# Mutating a nanobody against an Agrobacterium vitis SDR family oxidoreductase

The starting design was a 118-residue nanobody (VHH), modelled against an SDR family oxidoreductase from Agrobacterium vitis. All structures and binding changes here were computed from predicted interfaces, and none was measured.

Target: MNNHPAITIFTVDVIRYGVPLEPIPGLATSNALRSALAGWTKTLATEVAEDGVTVNVVIPGRFATLRTTRLDALDAAERGVDASVIAAASQNEIPIRRYGTPQEFGEVVAFLASDEASYVTGIAMPVDGGLSRAML

Starting nanobody: QVQLQESGGGLVQPGGSLRLSCIASGRTSSLYEMGWFRQVPGKERTFVSGILLKDGSTYYVNSVKGRFTISRDRAKNTVYLQMNSLKPEDTAVYYCAAEGAGIIILYWGQGTQVTVSS

Numbering runs sequentially along each chain, without an antibody scheme. The nanobody sat around the target's helical L66, which it contacted with E33 (CDR1), F37 and F47 (framework), and E99 (CDR3). E99 also hydrogen-bonded to the backbone of target L66 and R67. Target R70 formed a salt bridge with E33 and lay against CDR2's L52 and Y59, while framework N62 hydrogen-bonded to target D82. In CDR3, I104 covered a hydrophobic target patch of P60, F63, P102 and F105, with L106 at its edge.

Each design was made from, and compared with, the best so far, called the parent.

## 1. G35S + L52I + E99W + I105M

This design was a much poorer predicted binder, with no reliable pose. Tryptophan removed the carboxylate suited to binding the backbone of target L66 and R67. That is a plausible cause, though the other mutations cannot be excluded.

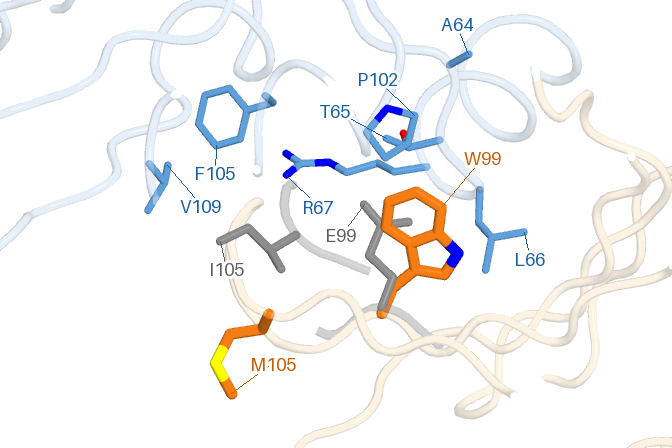
E99W and I105M on the parent's pose near target L66, R67, P102 and F105, with old side chains gray, new ones orange and target residues blue. In every panel, a dashed line is a polar contact in that particular model; the description keeps to bonds found in a majority of the models.

## 2. Y32E + L106M

The pair outperformed the parent in silico and was kept. In CDR3, L106 had touched only target P102, whereas the longer, flexible methionine also reached T65 and L66. CDR1's Y32 had grazed target R70, and E32 found no lasting partner. The contacts point toward methionine, but neither mutation was tested alone.

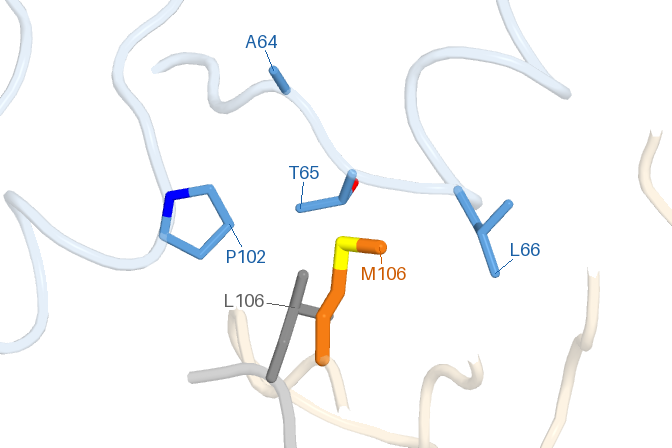
L106M beside target T65, L66 and P102.

## 3. E99P + I104L

The predicted effect was strongly negative. No dependable pose emerged after changing both CDR3 anchors. Proline cannot replace E99's side-chain hydrogen bonding, and leucine branches differently from the isoleucine that had fitted against target F63 and F105.

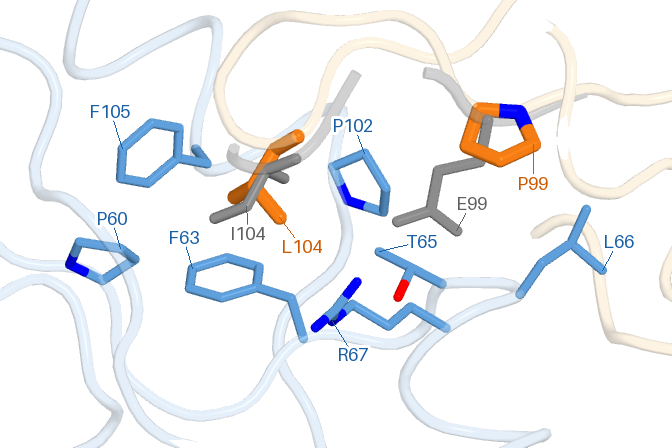
E99P and I104L near target F63, L66, R67 and F105.

## 4. G35S + A101M + G102Q + I104V

These mutations were predicted to be very harmful, and the binder could not be placed with confidence. Valine shortened the side chain on the hydrophobic patch, and serine added bulk in CDR1 near target L66. Binder A101 and G102 had lacked stable contacts. No single culprit could be identified.

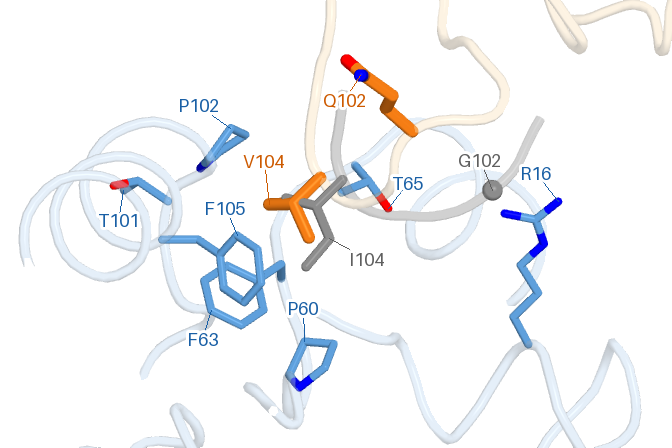
I104V and G102Q near target R16, P60, F63 and F105.

## 5. Y59K + A97Y

This variant underperformed badly in silico and had no convincing pose. Lysine replaced the ring lying against target R70 with a like charge, while tyrosine greatly enlarged a CDR3 residue that had just brushed target L66. Repulsion or crowding could be responsible.

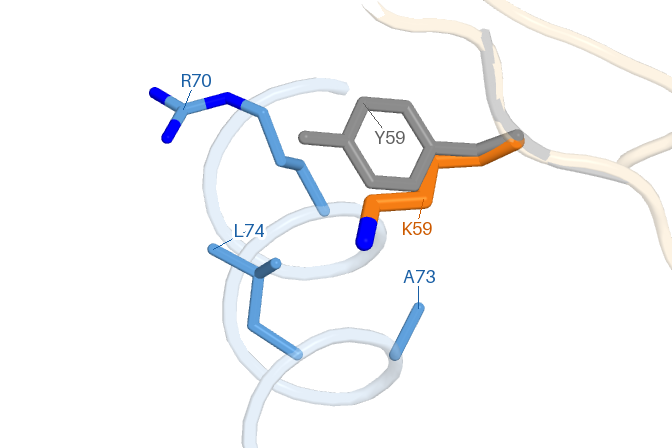
Y59K on the parent's pose near target R70, A73 and L74.

## 6. G102N

This mutation was predicted to be harmless but gave no clear gain, so the parent stayed. Neither glycine nor asparagine held a contact with the target, suggesting that this CDR3 position had room to spare.

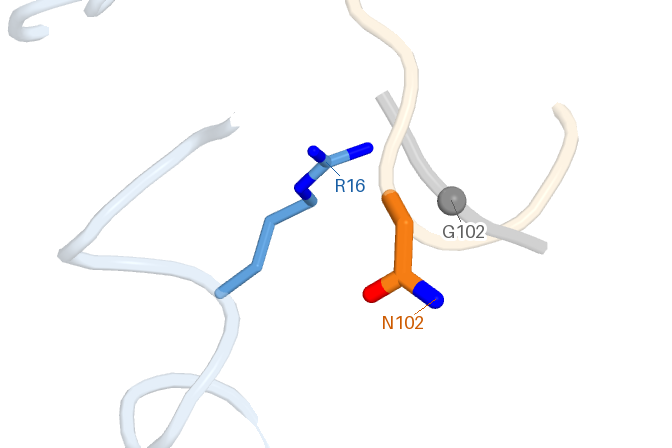
G102N near target R16.

## 7. E33Y

The predicted effect was positive, and this design became the parent. Tyrosine gave up the salt bridge to target R70 but kept contact with L66 and R70 and added R67. Binder Y59 also gained a hydrogen bond to the backbone of target L66 and packing against T69. An aromatic ring can lie along arginine side chains, and the broader contact apparently made up for the lost charge.

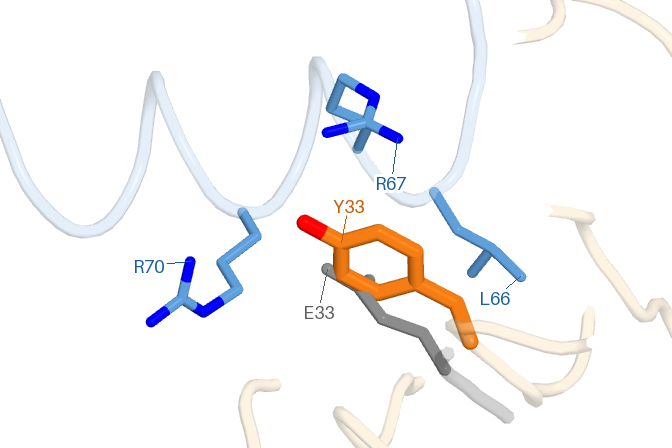
E33Y beside target L66, R67 and R70.

## 8. Y33D + G100P + G102N + I105K

This design was a much better predicted binder and took over as parent. D33 kept contact with target L66, gave up the packing on both arginines, and restored the salt bridge to R70. Binder E32 now paired with R70 as well.

In CDR3, G100 had only skimmed target R67, whereas P100 hydrogen-bonded to it through the backbone, perhaps because proline stiffened the loop. Binder N102 lightly touched target R16, Y17 and R67, and binder K105 grazed target P102. Charge pairing and loop rigidity are reasonable explanations, but the gain belonged to the whole set.

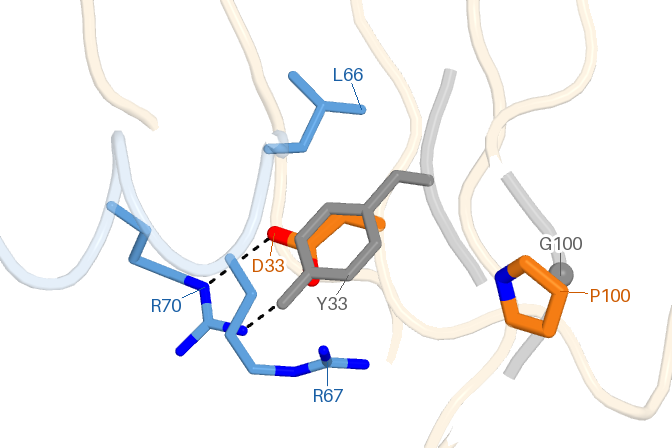
Y33D and G100P beside target L66, R67 and R70.

## 9. D33E + G35I + L52T + N102R

The combination was predicted to be severely harmful, leaving no trustworthy pose. Glutamate at binder position 33 had bridged to target R70 before, so the others are more suspect. Isoleucine may have crowded target L66, threonine offered R70 less packing surface, and arginine added positive charge near target R16 and R67.

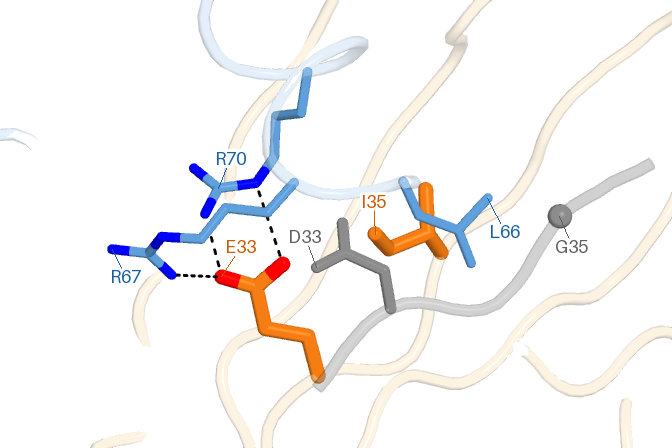
D33E and G35I near target L66, R67 and R70.

## 10. I104G + K105E

The result was a far poorer predicted binder. Where I104 had covered target P60, F63, P102 and F105, glycine scarcely reached F105. Binder E105 made no stable contact, and E99 lost its packing on target L66. A new backbone hydrogen bond from binder A101 to target R67 did not compensate. Uncovering the hydrophobic patch was probably the main cost.

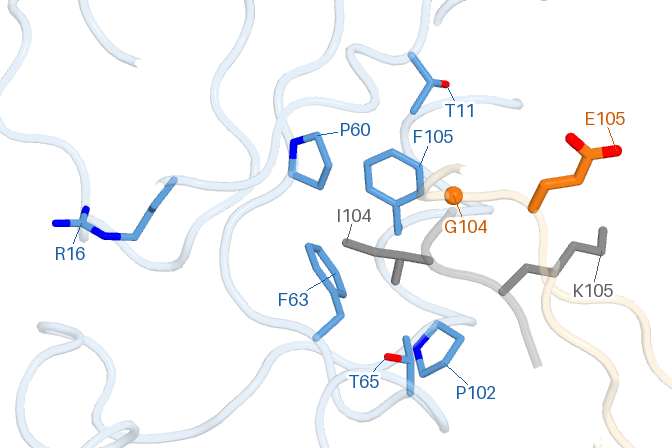
I104G and K105E near target P60, F63, P102 and F105.

## 11. E32Y + D33E + N102Y + K105A

This design fell far short of the parent in silico. E32 had formed salt bridges with target R67 and R70, which tyrosine only brushed, although E33 kept its bridge to R70. Binder Y102 had no persistent contact, and A105 remained marginal. Binder Y59 also lost its hold on target L66 and T69, and N62 its hydrogen bond to target D82, so the weakening seemed to extend beyond CDR1.

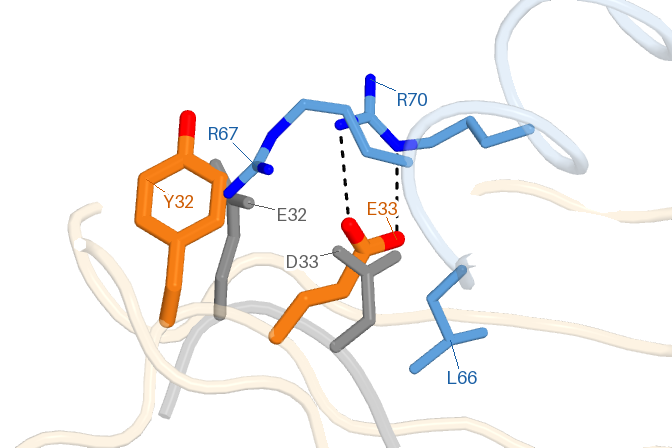
D33E and E32Y beside target L66, R67 and R70.

## 12. E32P + G35V + L52P + I103V

The predicted effect was sharply negative, and the pose was unresolved. Losing E32 removed salt bridges to target R67 and R70, proline could have distorted CDR2, and V35 added bulk near target L66. Binder I103 had made only glancing contact with target R16 and R67.

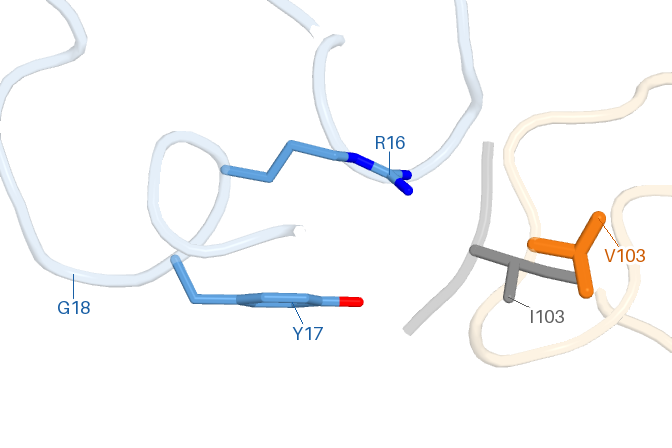
I103V near target R16, Y17 and G18.

## 13. A97I + E99R

These mutations were predicted to be highly harmful, with no credible pose. In the parent, E99 formed a salt bridge with target R67 as well as its backbone hydrogen bonds. Arginine reversed that charge, while isoleucine may have crowded target L66.

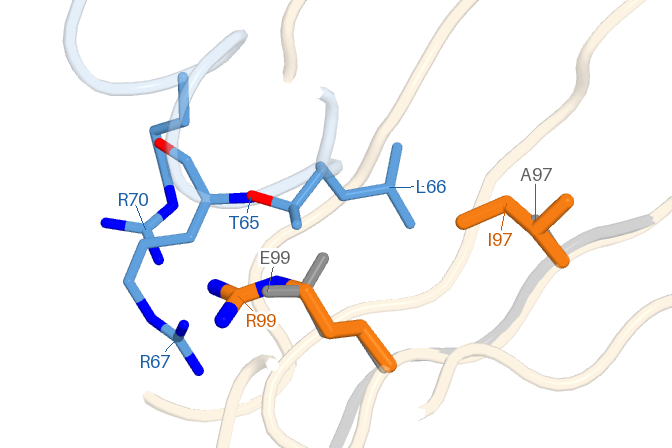
E99R and A97I on the parent's pose near target L66, R67 and R70.

## 14. Y59H + I104V

The predicted effect was neutral, and the parent was retained. Histidine traded the hydrogen bond to target L66 for bonds to T69 and the R70 backbone, kept packing on both, and reached A73. Valine touched the same hydrophobic patch as isoleucine, which suggests that I104V alone did not explain design 4.

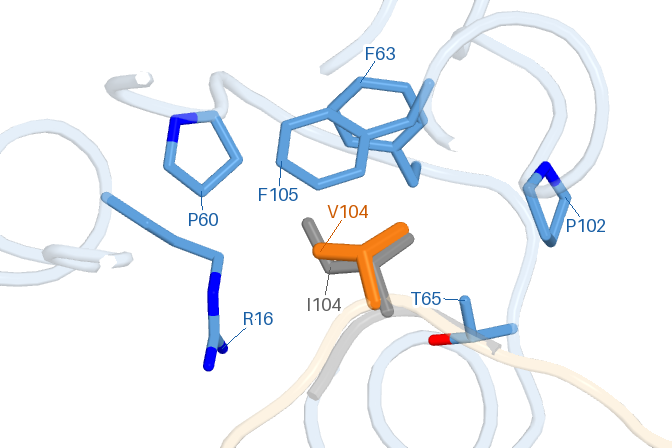
I104V beside target P60, F63, P102 and F105.

## 15. G35Y + A101R

This pair underperformed heavily in silico. Tyrosine packed against target L66 and R70, where glycine had hardly touched L66, but the pose shifted. Binder D33 and F47 lost target L66, and E32 lost its bridge to R70. New contacts from binder D33, F37 and F47 to target R67, T69 and R70, respectively, did not offset this, and binder R101 found no partner. The large ring probably displaced a better arrangement.

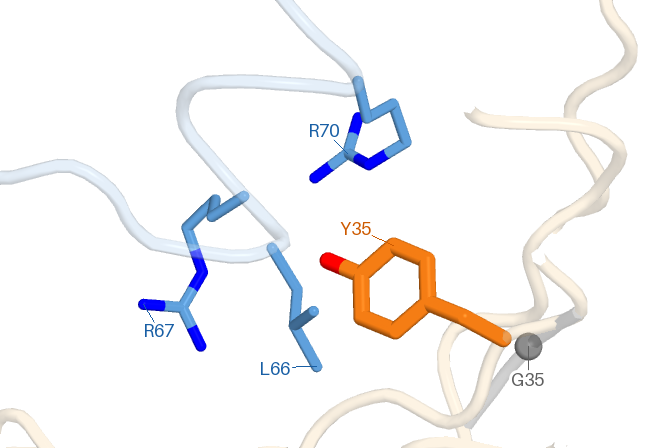
G35Y near target L66, R67 and R70, with the old binder laid onto the new pose.

## 16. A101K + N102H

Both mutations together were predicted to be harmless, without improving on the parent. Lysine lost alanine's faint contact with target R67, and histidine grazed target D13 instead of R16, Y17 and R67. These CDR3 positions appeared peripheral.

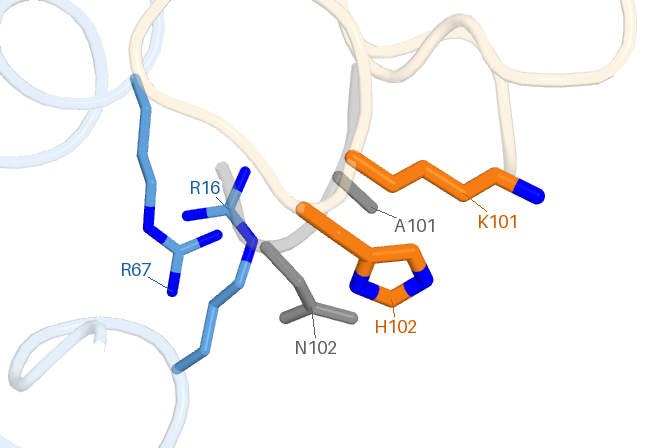
A101K and N102H near target R16 and R67.

## 17. E32N + L52Y + E99W + K105D

This was a much poorer predicted binder whose placement was uncertain. It removed both glutamates paired with target R67 and enlarged the CDR2 residue against R70. Binder K105 had contributed little contact, so the lost acids are the likelier explanation.

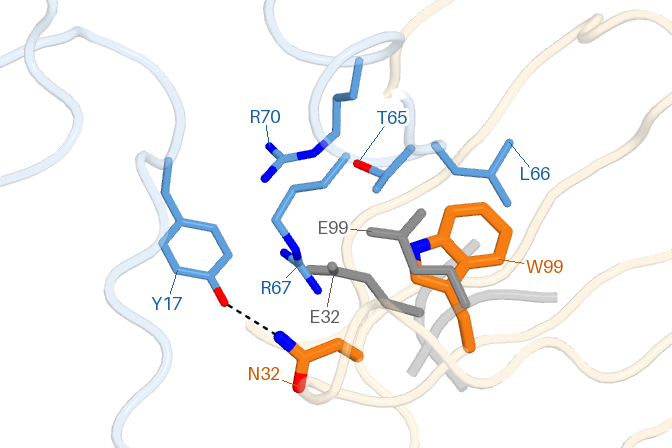
E99W and E32N near target L66, R67 and R70.

## What this target wants from a binder

Design 8 was the best overall, carrying Y32E + E33D + G100P + G102N + I105K + L106M relative to the start. It was a far better predicted binder than the starting nanobody, with a confidently modelled interface.

Final nanobody: QVQLQESGGGLVQPGGSLRLSCIASGRTSSLEDMGWFRQVPGKERTFVSGILLKDGSTYYVNSVKGRFTISRDRAKNTVYLQMNSLKPEDTAVYYCAAEPANIIKMYWGQGTQVTVSS

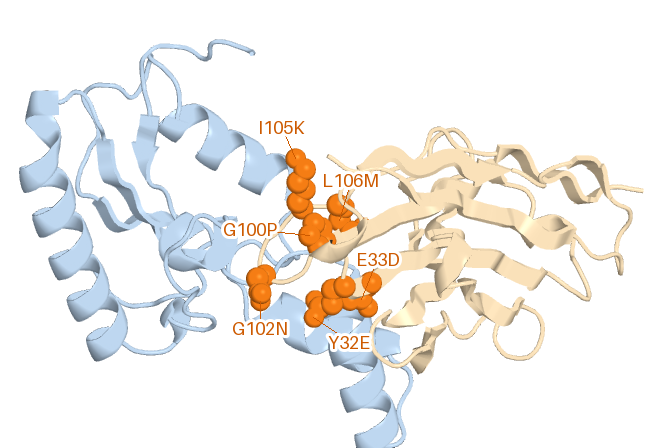
The final complex, with the target pale blue, the binder pale orange and side chains differing from the start as orange spheres.

The predictions favored hydrophobic packing around target L66, supplied by binder F37, F47 and M106, and acids at binder positions 32, 33 and 99 facing target R67 and R70. Position 33 also accepted tyrosine. E99 appeared central, binding the target backbone as well as R67, with P100 adding a backbone hydrogen bond beside it.

They also favored isoleucine or valine at binder 104 for the patch around target F63 and F105, leucine at 52 and tyrosine or histidine at 59 against target R70, and N62 opposite target D82. Binder positions 101 and 102 looked more permissive.

The changes to avoid were replacing E99 or L52, removing the acid at 32, stripping the side chain from 104, and enlarging G35 or A97. Each appeared only alongside other mutations, so these warnings are inferences from the predicted patterns.